Interviewer: A lysine on one strand of the target meets two aspartates and two phenylalanines of our nanobody. The target is a chagasin family peptidase inhibitor I42 from Actinomycetes.

Its sequence is: MKTSKFGAVRLAAAPVLTAATAAATAQATASAATQVVLTNLDGGRTVVAAAGGDVEVRLTAYREQGLNWSWSIPQASTPEVLKRTAGTAEPSGGARAVFHVQHPGTGKITATRHCRPNPGKACLDVVAPWKVTVDVK

The starting nanobody is: QVQLQESGGGLVQPGGSLRLSCAASGSTFSGLEVGWYRQPPGKQREWVATIFKDGDTFYADSVKGRFAISRDNAKNTVYLQMNDLKPEDTAVYYCNANRGVGSSWGQGTQVTVSS

Predicted structure:
């Protein structure tokens, strides 16, 4: 479900019988509704997005050599180009965020990963960066 | 799996410089995020710098302006140029290559900064 000017529409609408009997039938303006989804593996990429669309970031916690790695909620450094409209840290240690693509320009989305110790394991005493570059046309 | 070998560590006086190298074998660095970490005596390992596959660089605040990370894909090597070294930079320095879901570590190279 797309966000509307009413602003009340949630990201996860139920399968909608609401068809808004009136307008729902005319749907699917492609460029304004485009969603780009980025994951752990997209770090260091440059991706292209259109103004009016959204970029979603889904970072999954992972285990490496007995250490658990968790994520901060992704952020954008240029809110005039990309504005975060949703963000959550997951109980598993992953993180998600959604960014509305506002204006042409170059935006960066960054997050950090940090080690979460298992019982009896030492962790790194520092966070490490993850980032993607969004080129808005 | 990529295998990593650090080199270039040593003993240097405060204010001096060193260049560390991290050479990869078994795979190439192209497409990898490469970071330098260090473990000071008696402390946990800490992040120092990262170079992403698109060439962007990030630094810990404690080294920003003094250290520079760079990549030479033709030589399959990442460098850490360390300038204006201080006693608190004394540590074992480790190279790390990451694909976002797992990484490989080198064996480490010792850097000692002392008068």
């Amino acid at each position: 479900m797309k966000t509307s000017k009413f602003g009340a529409v949630r990201l996860a609408a139920a399968p909608v019988l609401t068809a808004a009997t009136a307008a729902a039938t005319a749907q699917a303006t492609a460029s304004a509704a485009t969603q780009v989804v980025l994951t752990n593996l997209d770090g260091g990429r440059t991706v292209v997005a259109a103004a009016g669309g959204d970029v979603e970031v889904r970072l999954t916690a992972y285990r490496e050599q007995g250490l658990n790695w968790s994520w901060s909620i992704p952020q954008a450094s240029t809110p005039e180009v990309l504005k975060r409209t949703a963000g959550t840290a997951e109980p598993s240690g992953g993180a998600r965020a959604v960014f509305h693509v506002q204006h042409p320009g170059t935006g960066k989305i960054t997050a950090t990963r940090h080690c979460r110790p298992n019982p009896g394991k030492a962790c790194l005493d520092v966070v490490a960066p993850w980032k993607v570059t969004v080129d808005v046309k | 799996q990529v295998q990593l070998q650090e080199s270039g560590g040593g003993l240097v006086q405060p204010g001096g410089s060193l260049r560390l190298s991290c050479a990869a074998s078994g795979s190439t660095f192209s497409g990898l995020e490469v970071g330098w970490y260090r473990q000071p005596p008696g402390k946990q390992r800490e992040w120092v710098a990262t170079i992403f596959k698109d060439g962007d660089t990030f630094y810990a605040d404690s080294v920003k302006g003094r250290f520079a990370i760079s990549r030479d894909n033709a030589k399959n090597t990442v460098y850490l140029q360390m300038n204006d070294l201080k006693p608190e930079d004394t540590a074992v320095y480790y190279c790390n290559a990451n694909r976002g879901v797992g990484s490989s570590w080198g064996q480490g190279t010792q850097v000692t900064v002392s008068s």

Which lysine is that?

Designer: Target Lys131, numbering each chain sequentially, with no antibody scheme. Every structure and binding change here is computed, and none is confirmed by measurement. Each variant is compared with the baseline, the best design so far.

Interviewer: What does changing the binder's Asp54 to Trp do to binding?

Designer: It is predicted to impair it severely. In CDR2, Asp54 rests against target Gly44 and forms a salt bridge with Lys131. The variant has no reliable pose, plausibly because a bulky, neutral ring replaces a small, charged group.

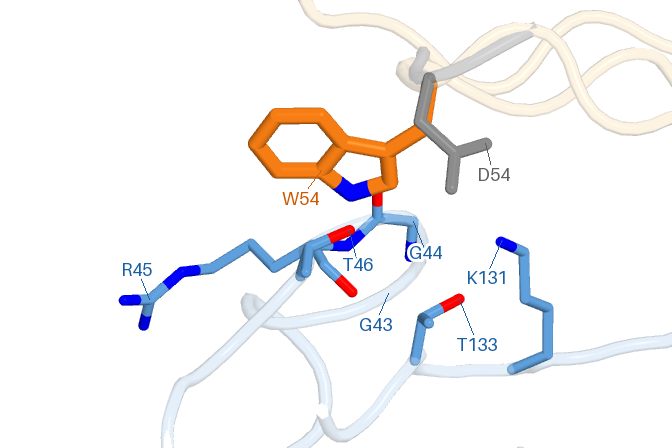
Asp54 to Trp overlaid on the baseline pose, with the old side chain gray, the new one orange, and target residues including Gly44 and Lys131 blue. In every panel, a dashed line is a polar contact in that particular model; the text follows the consensus of the predictions, so the two can differ.

Interviewer: Is the binder improved by Gly102 to Tyr, in CDR3?

Designer: It appears not; predicted binding hardly changes. Glycine grazes target Tyr62 and Glu64, and tyrosine only brushes Glu64, so the ring seems to find little to hold.

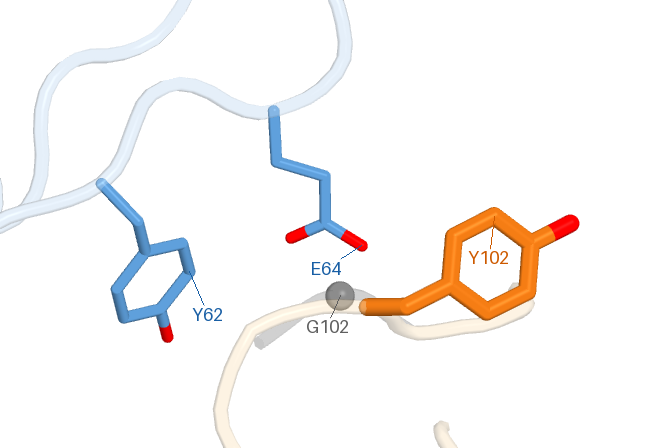
Gly102 to Tyr, with target Tyr62 and Glu64.

Interviewer: Suppose I claim Glu33 to Asn, in CDR1, makes a better binder. Do you agree?

Designer: Yes, it is predicted to bind far better and becomes the baseline. A salt bridge to target Arg113 gives way to a hydrogen bond with the Gly43 backbone. Binder Asp54 and Phe58 also gain contacts with target Thr133 and Thr110, respectively, though two hydrogen bonds elsewhere disappear. The shorter, neutral side chain may let the loops settle better.

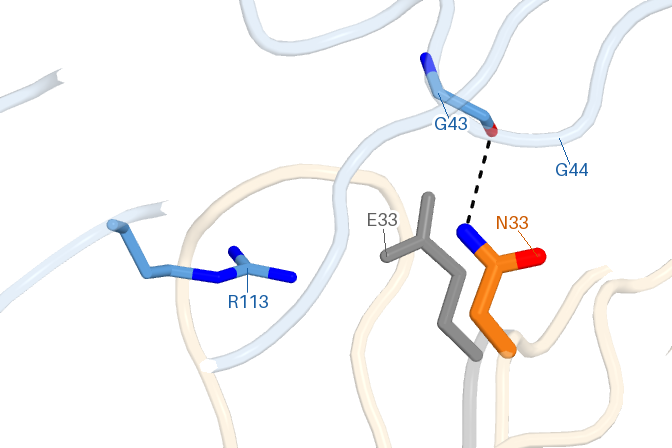
Glu33 to Asn, with target Gly43, Gly44 and Arg113.

Interviewer: Explain what Gly100 to Asn does in CDR3.

Designer: It weakens predicted binding. Glycine's backbone hydrogen-bonds to target Arg113. Asparagine bonds to the target's Gly43 backbone instead, and neighbouring binder Val101 loses contact with target Asn40 and Tyr62. A side chain here may displace the loop.

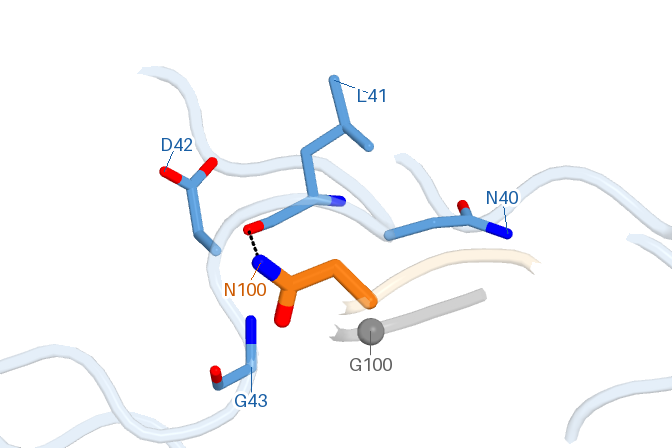
Gly100 to Asn, with target Asn40 through Gly43.

Interviewer: Does Gly100 to Ser help?

Designer: Apparently not; modelled binding worsens. The bond to target Arg113 goes, serine only skims Leu41, and binder Val101 again leaves target Asn40. Since even a small side chain costs something, the loop probably needs glycine's compactness or flexibility.

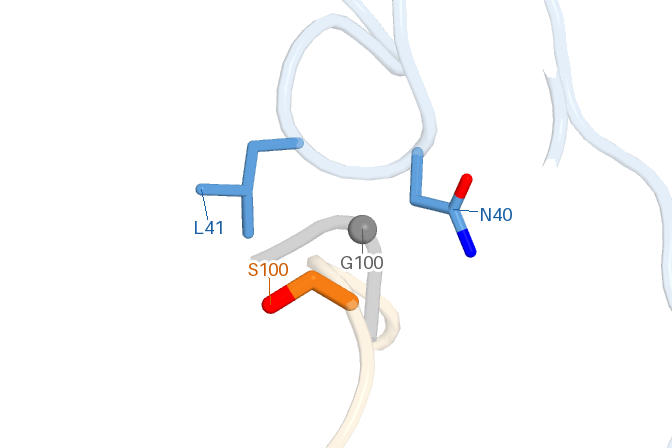
Gly100 to Ser, with target Asn40 and Leu41.

Interviewer: Asp54 to Asn beats the baseline: agree or disagree?

Designer: Disagree; it is expected to bind worse. Asparagine gains hydrogen bonds to target Gly44 and Thr46 but gives up the Lys131 salt bridge and the Thr133 bond. The two side chains have nearly the same shape, which suggests the charge matters.

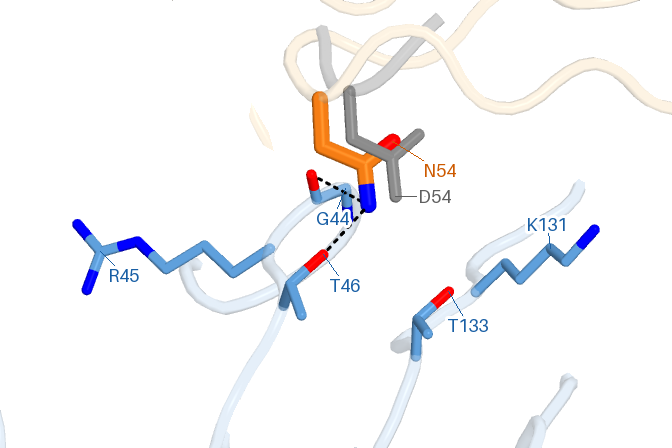
Asp54 to Asn, with target Gly44, Thr46, Lys131 and Thr133.

Interviewer: What is the effect of Lys53 to Arg, in CDR2?

Designer: It enhances predicted binding and is carried forward. Lysine lies against target Gly44 and Arg45. Arginine keeps the Gly44 contact and hydrogen-bonds to the backbones of Leu41 and Gly43. It may fit this stretch better, although the bonds need not be the reason.

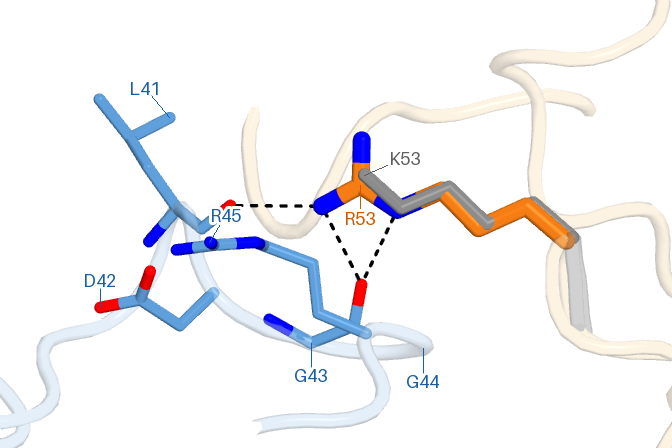
Lys53 to Arg, with target Leu41 through Arg45.

Interviewer: Is Phe52 to Met, next door, an improvement?

Designer: It seems not; computed binding drops. Phenylalanine touches target Gly44, Pro129, Trp130 and Lys131. Methionine keeps most of that and adds Gly43, but loses Pro129. A flexible chain may cover this surface less well than a flat ring.

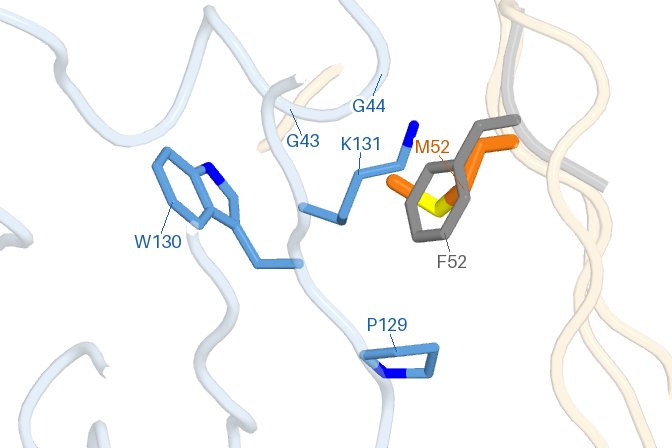
Phe52 to Met, with target Gly44, Pro129, Trp130 and Lys131.

Interviewer: Would you agree that Asp54 to Thr binds better?

Designer: No, it is predicted to bind far worse. In this baseline, aspartate hydrogen-bonds to target Gly44, Thr46 and Thr133 while pairing with Lys131. Threonine yields no dependable pose; neutral and branched, it probably cannot sustain that network.

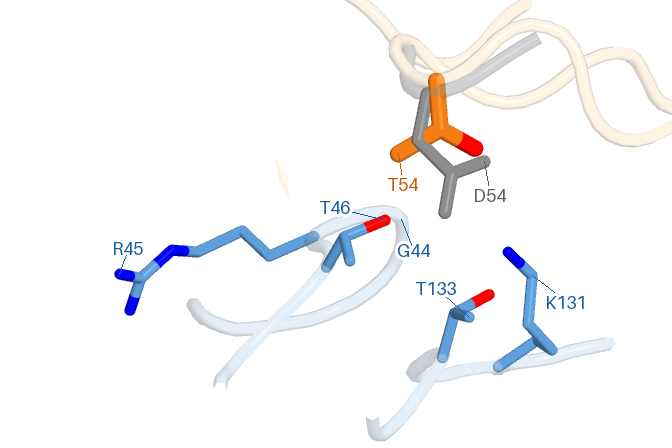
Asp54 to Thr overlaid on the baseline pose, with target Thr46, Lys131 and Thr133.

Interviewer: Explain what Asp56 to Arg does, also in CDR2.

Designer: It sharply impairs predicted binding. Aspartate forms salt bridges with target Lys108 and Lys131, whereas the variant cannot be placed with confidence. A positive charge facing two lysines is likely to be repelled.

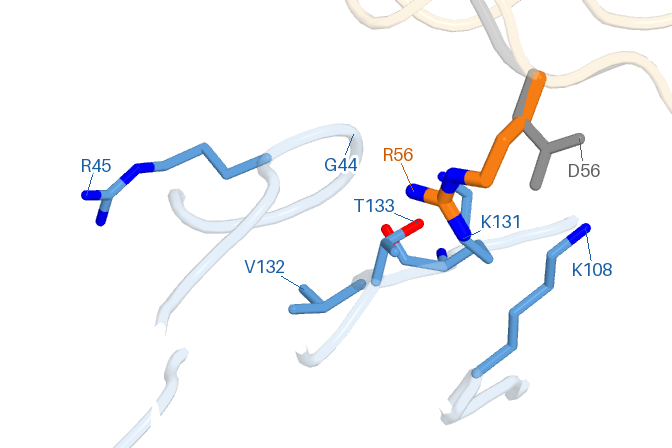
Asp56 to Arg overlaid on the baseline pose, with target Lys108 and Lys131.

Interviewer: Is the binder improved by Phe52 to Leu?

Designer: It appears not; modelled binding weakens. Leucine keeps target Gly44 and Lys131 but loses Pro129 and Trp130, and binder Asp54 loses its bonds to target Thr46 and Thr133. Being hydrophobic seems insufficient here.

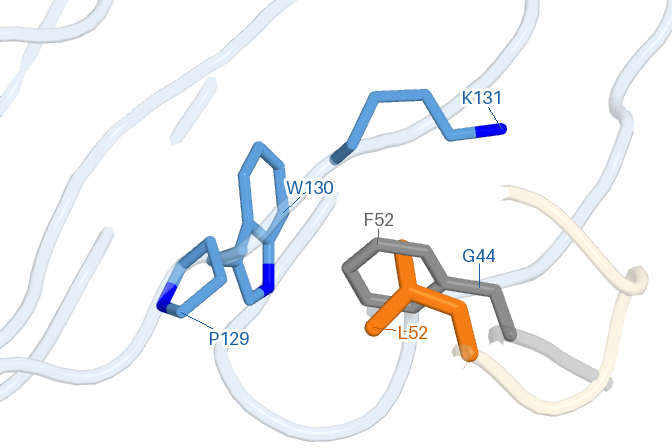
Phe52 to Leu, with target Gly44, Pro129, Trp130 and Lys131.

Interviewer: My claim is that Val101 to Tyr, in CDR3, binds better. Agreed?

Designer: No, the prediction is about equal. Both side chains lie against target Asn40, Leu41 and Tyr62, so the larger one gains no new partner.

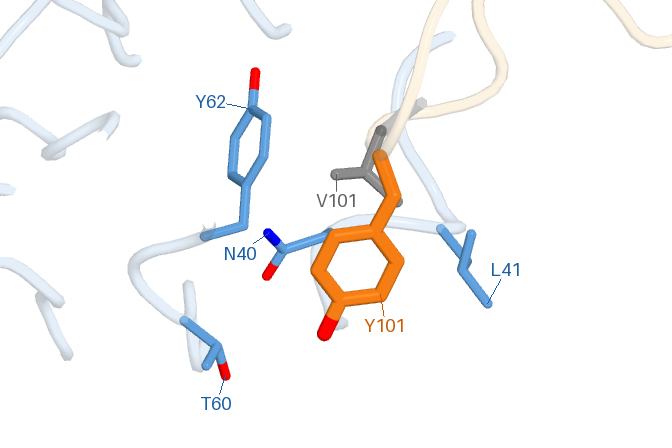
Val101 to Tyr, with target Asn40, Leu41 and Tyr62.

Interviewer: What does Val101 to Thr do?

Designer: It leaves predicted binding essentially unchanged. Threonine, shaped like valine but more polar, keeps target Asn40 and Tyr62 and lets go of Leu41. That contact looks dispensable.

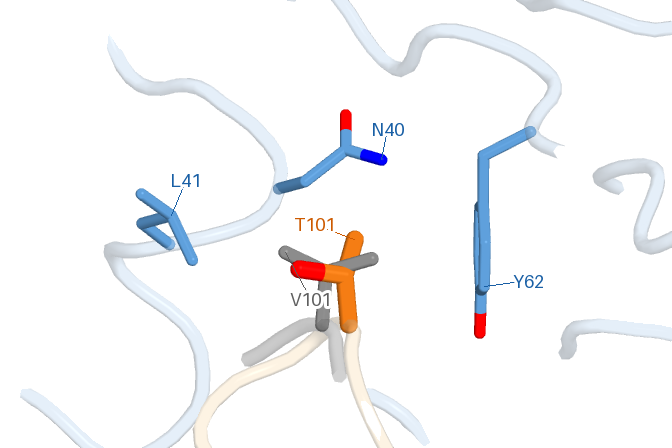
Val101 to Thr, with target Asn40, Leu41 and Tyr62.

Interviewer: Does Phe52 to Tyr improve the binder?

Designer: It appears so; predicted binding strengthens, and this becomes the baseline. The ring stays against target Gly44 and Lys131, trading its packing with Pro129 and Trp130 for a hydrogen bond to the Pro129 backbone. The binder's framework Tyr37 and Trp47 gain bonds to the backbones of target Ala128 and Val126, respectively. The added hydroxyl may help seat that loop, even though binder Glu46 now approaches the similarly charged target Asp125.

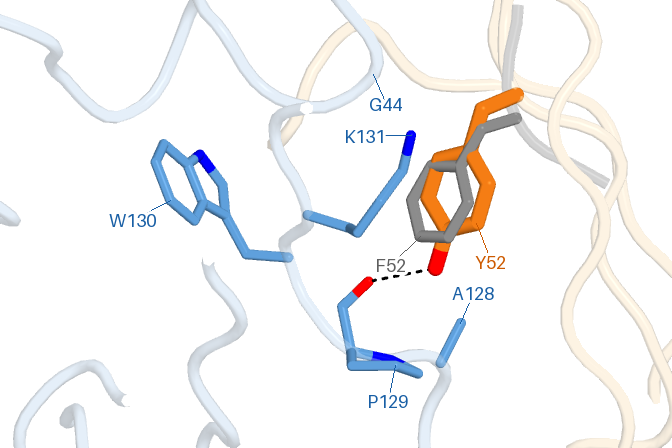
Phe52 to Tyr, with target Gly44 and Ala128 through Lys131.

Interviewer: Tyr52 to Pro makes a better binder: agree or disagree?

Designer: Disagree; computed binding is far worse. Proline retains only target Gly44, losing the Lys131 contact and the Pro129 bond. It lacks the aromatic ring's reach and may also distort the CDR2 backbone.

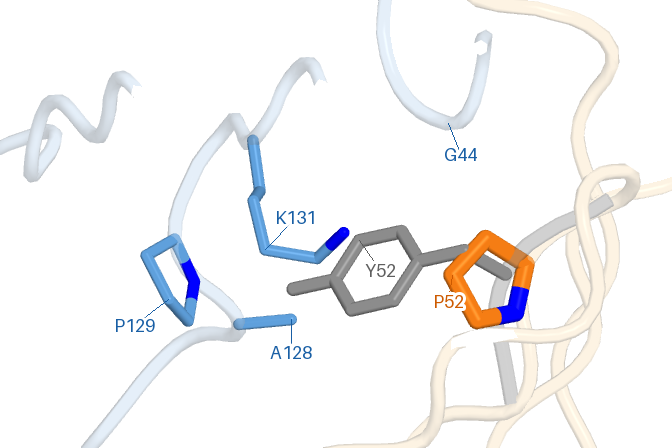
Tyr52 to Pro, with target Gly44, Pro129 and Lys131.

Interviewer: Explain the effect of Arg53 to Leu.

Designer: Predicted binding stays about the same, so arginine remains. Leucine loses the bonds to target Leu41 and Gly43 but still leans on Gly44 and Arg45, while binder Trp105 gains a hydrogen bond to target Gln65. Arginine's bonds therefore seem replaceable, and the contacts don't fully explain its advantage over lysine.

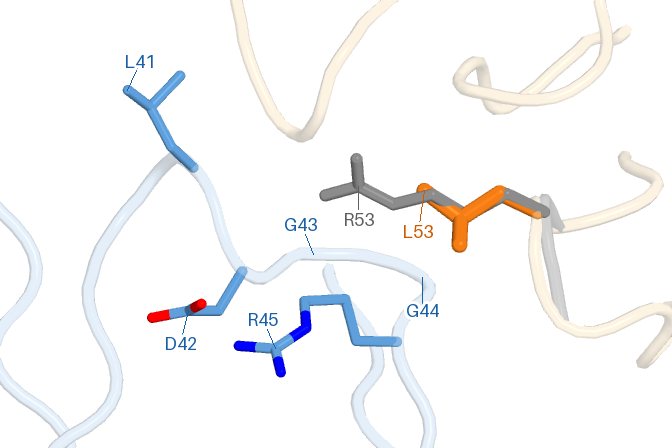
Arg53 to Leu, with target Leu41 through Arg45.

Interviewer: Is Asp54 to Leu an improvement?

Designer: It appears not; predicted binding falls steeply, and no trustworthy pose emerges. Leucine branches like aspartate but can neither pair with target Lys131 nor offer side-chain hydrogen bonds to Thr46 and Thr133, which probably accounts for the loss.

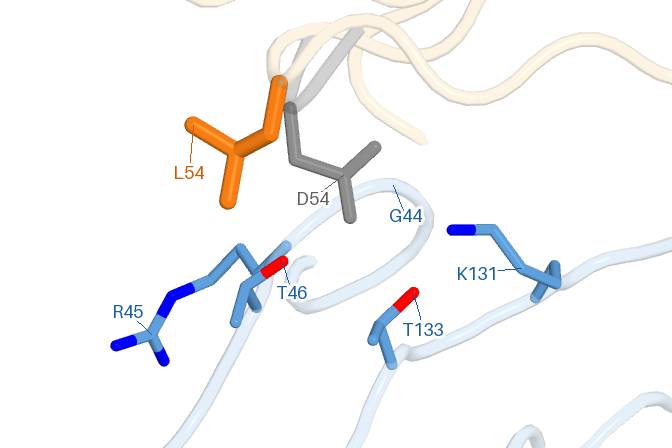
Asp54 to Leu overlaid on the baseline pose, with target Thr46, Lys131 and Thr133.

Interviewer: Suppose I claim Arg53 to Phe beats the baseline.

Designer: I disagree; it is expected to bind far worse. Arginine bonds to target Leu41 and Gly43 and lies along Gly44 and Arg45, while the variant has no convincing placement. Since leucine is tolerated, I suspect the rigid, bulky ring more than the lost charge.

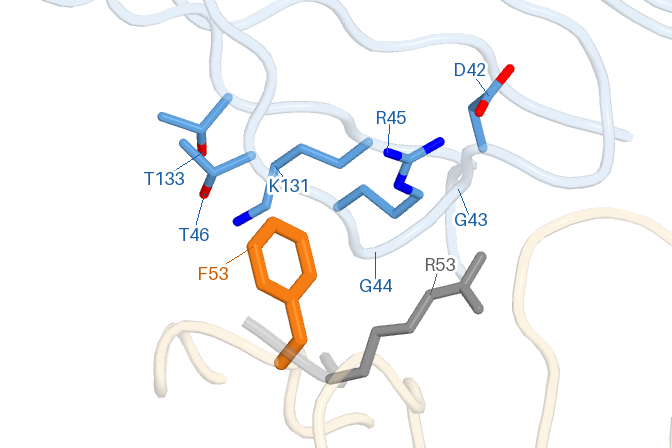
Arg53 to Phe overlaid on the baseline pose, with target Asp42 through Thr46.

Interviewer: Which design comes out best overall?

Designer: The one with three substitutions: Glu33 to Asn, Lys53 to Arg and Phe52 to Tyr. It is predicted to bind far better than the starting nanobody, with a confidently modelled interface.

Its sequence is: QVQLQESGGGLVQPGGSLRLSCAASGSTFSGLNVGWYRQPPGKQREWVATIYRDGDTFYADSVKGRFAISRDNAKNTVYLQMNDLKPEDTAVYYCNANRGVGSSWGQGTQVTVSS

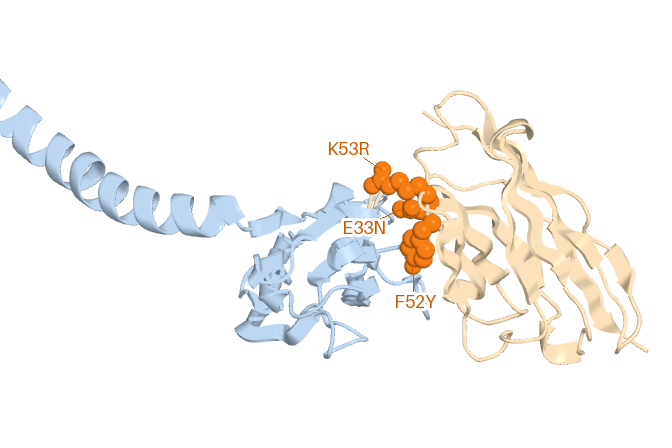
The whole final complex, with the target pale blue, the binder pale orange, and side chains that differ from the start as orange spheres.

Interviewer: What does this target want from a binder?

Designer: The predictions favor an interface carried by CDR2. Binder Asp54 and Asp56 supply negative charge to target Lys131, with Asp56 also reaching Lys108. Position 52 prefers an aromatic ring, especially tyrosine, which can bond to the target's Pro129 backbone. Position 53 does well with arginine or leucine, and in CDR1, asparagine at 33 suits the target's Gly43 backbone.

In CDR3, they favor glycine at 100, while 101 and 102 tolerate the substitutions tried. The binder's framework Tyr37, Arg45, Trp47 and Trp105 line the target loop from Leu124 to Pro129, though no variant tests them.

The predictions argue against removing the carboxylate at 54, putting a positive charge at 56, losing the aromatic ring at 52, placing phenylalanine at 53, or adding a side chain at 100.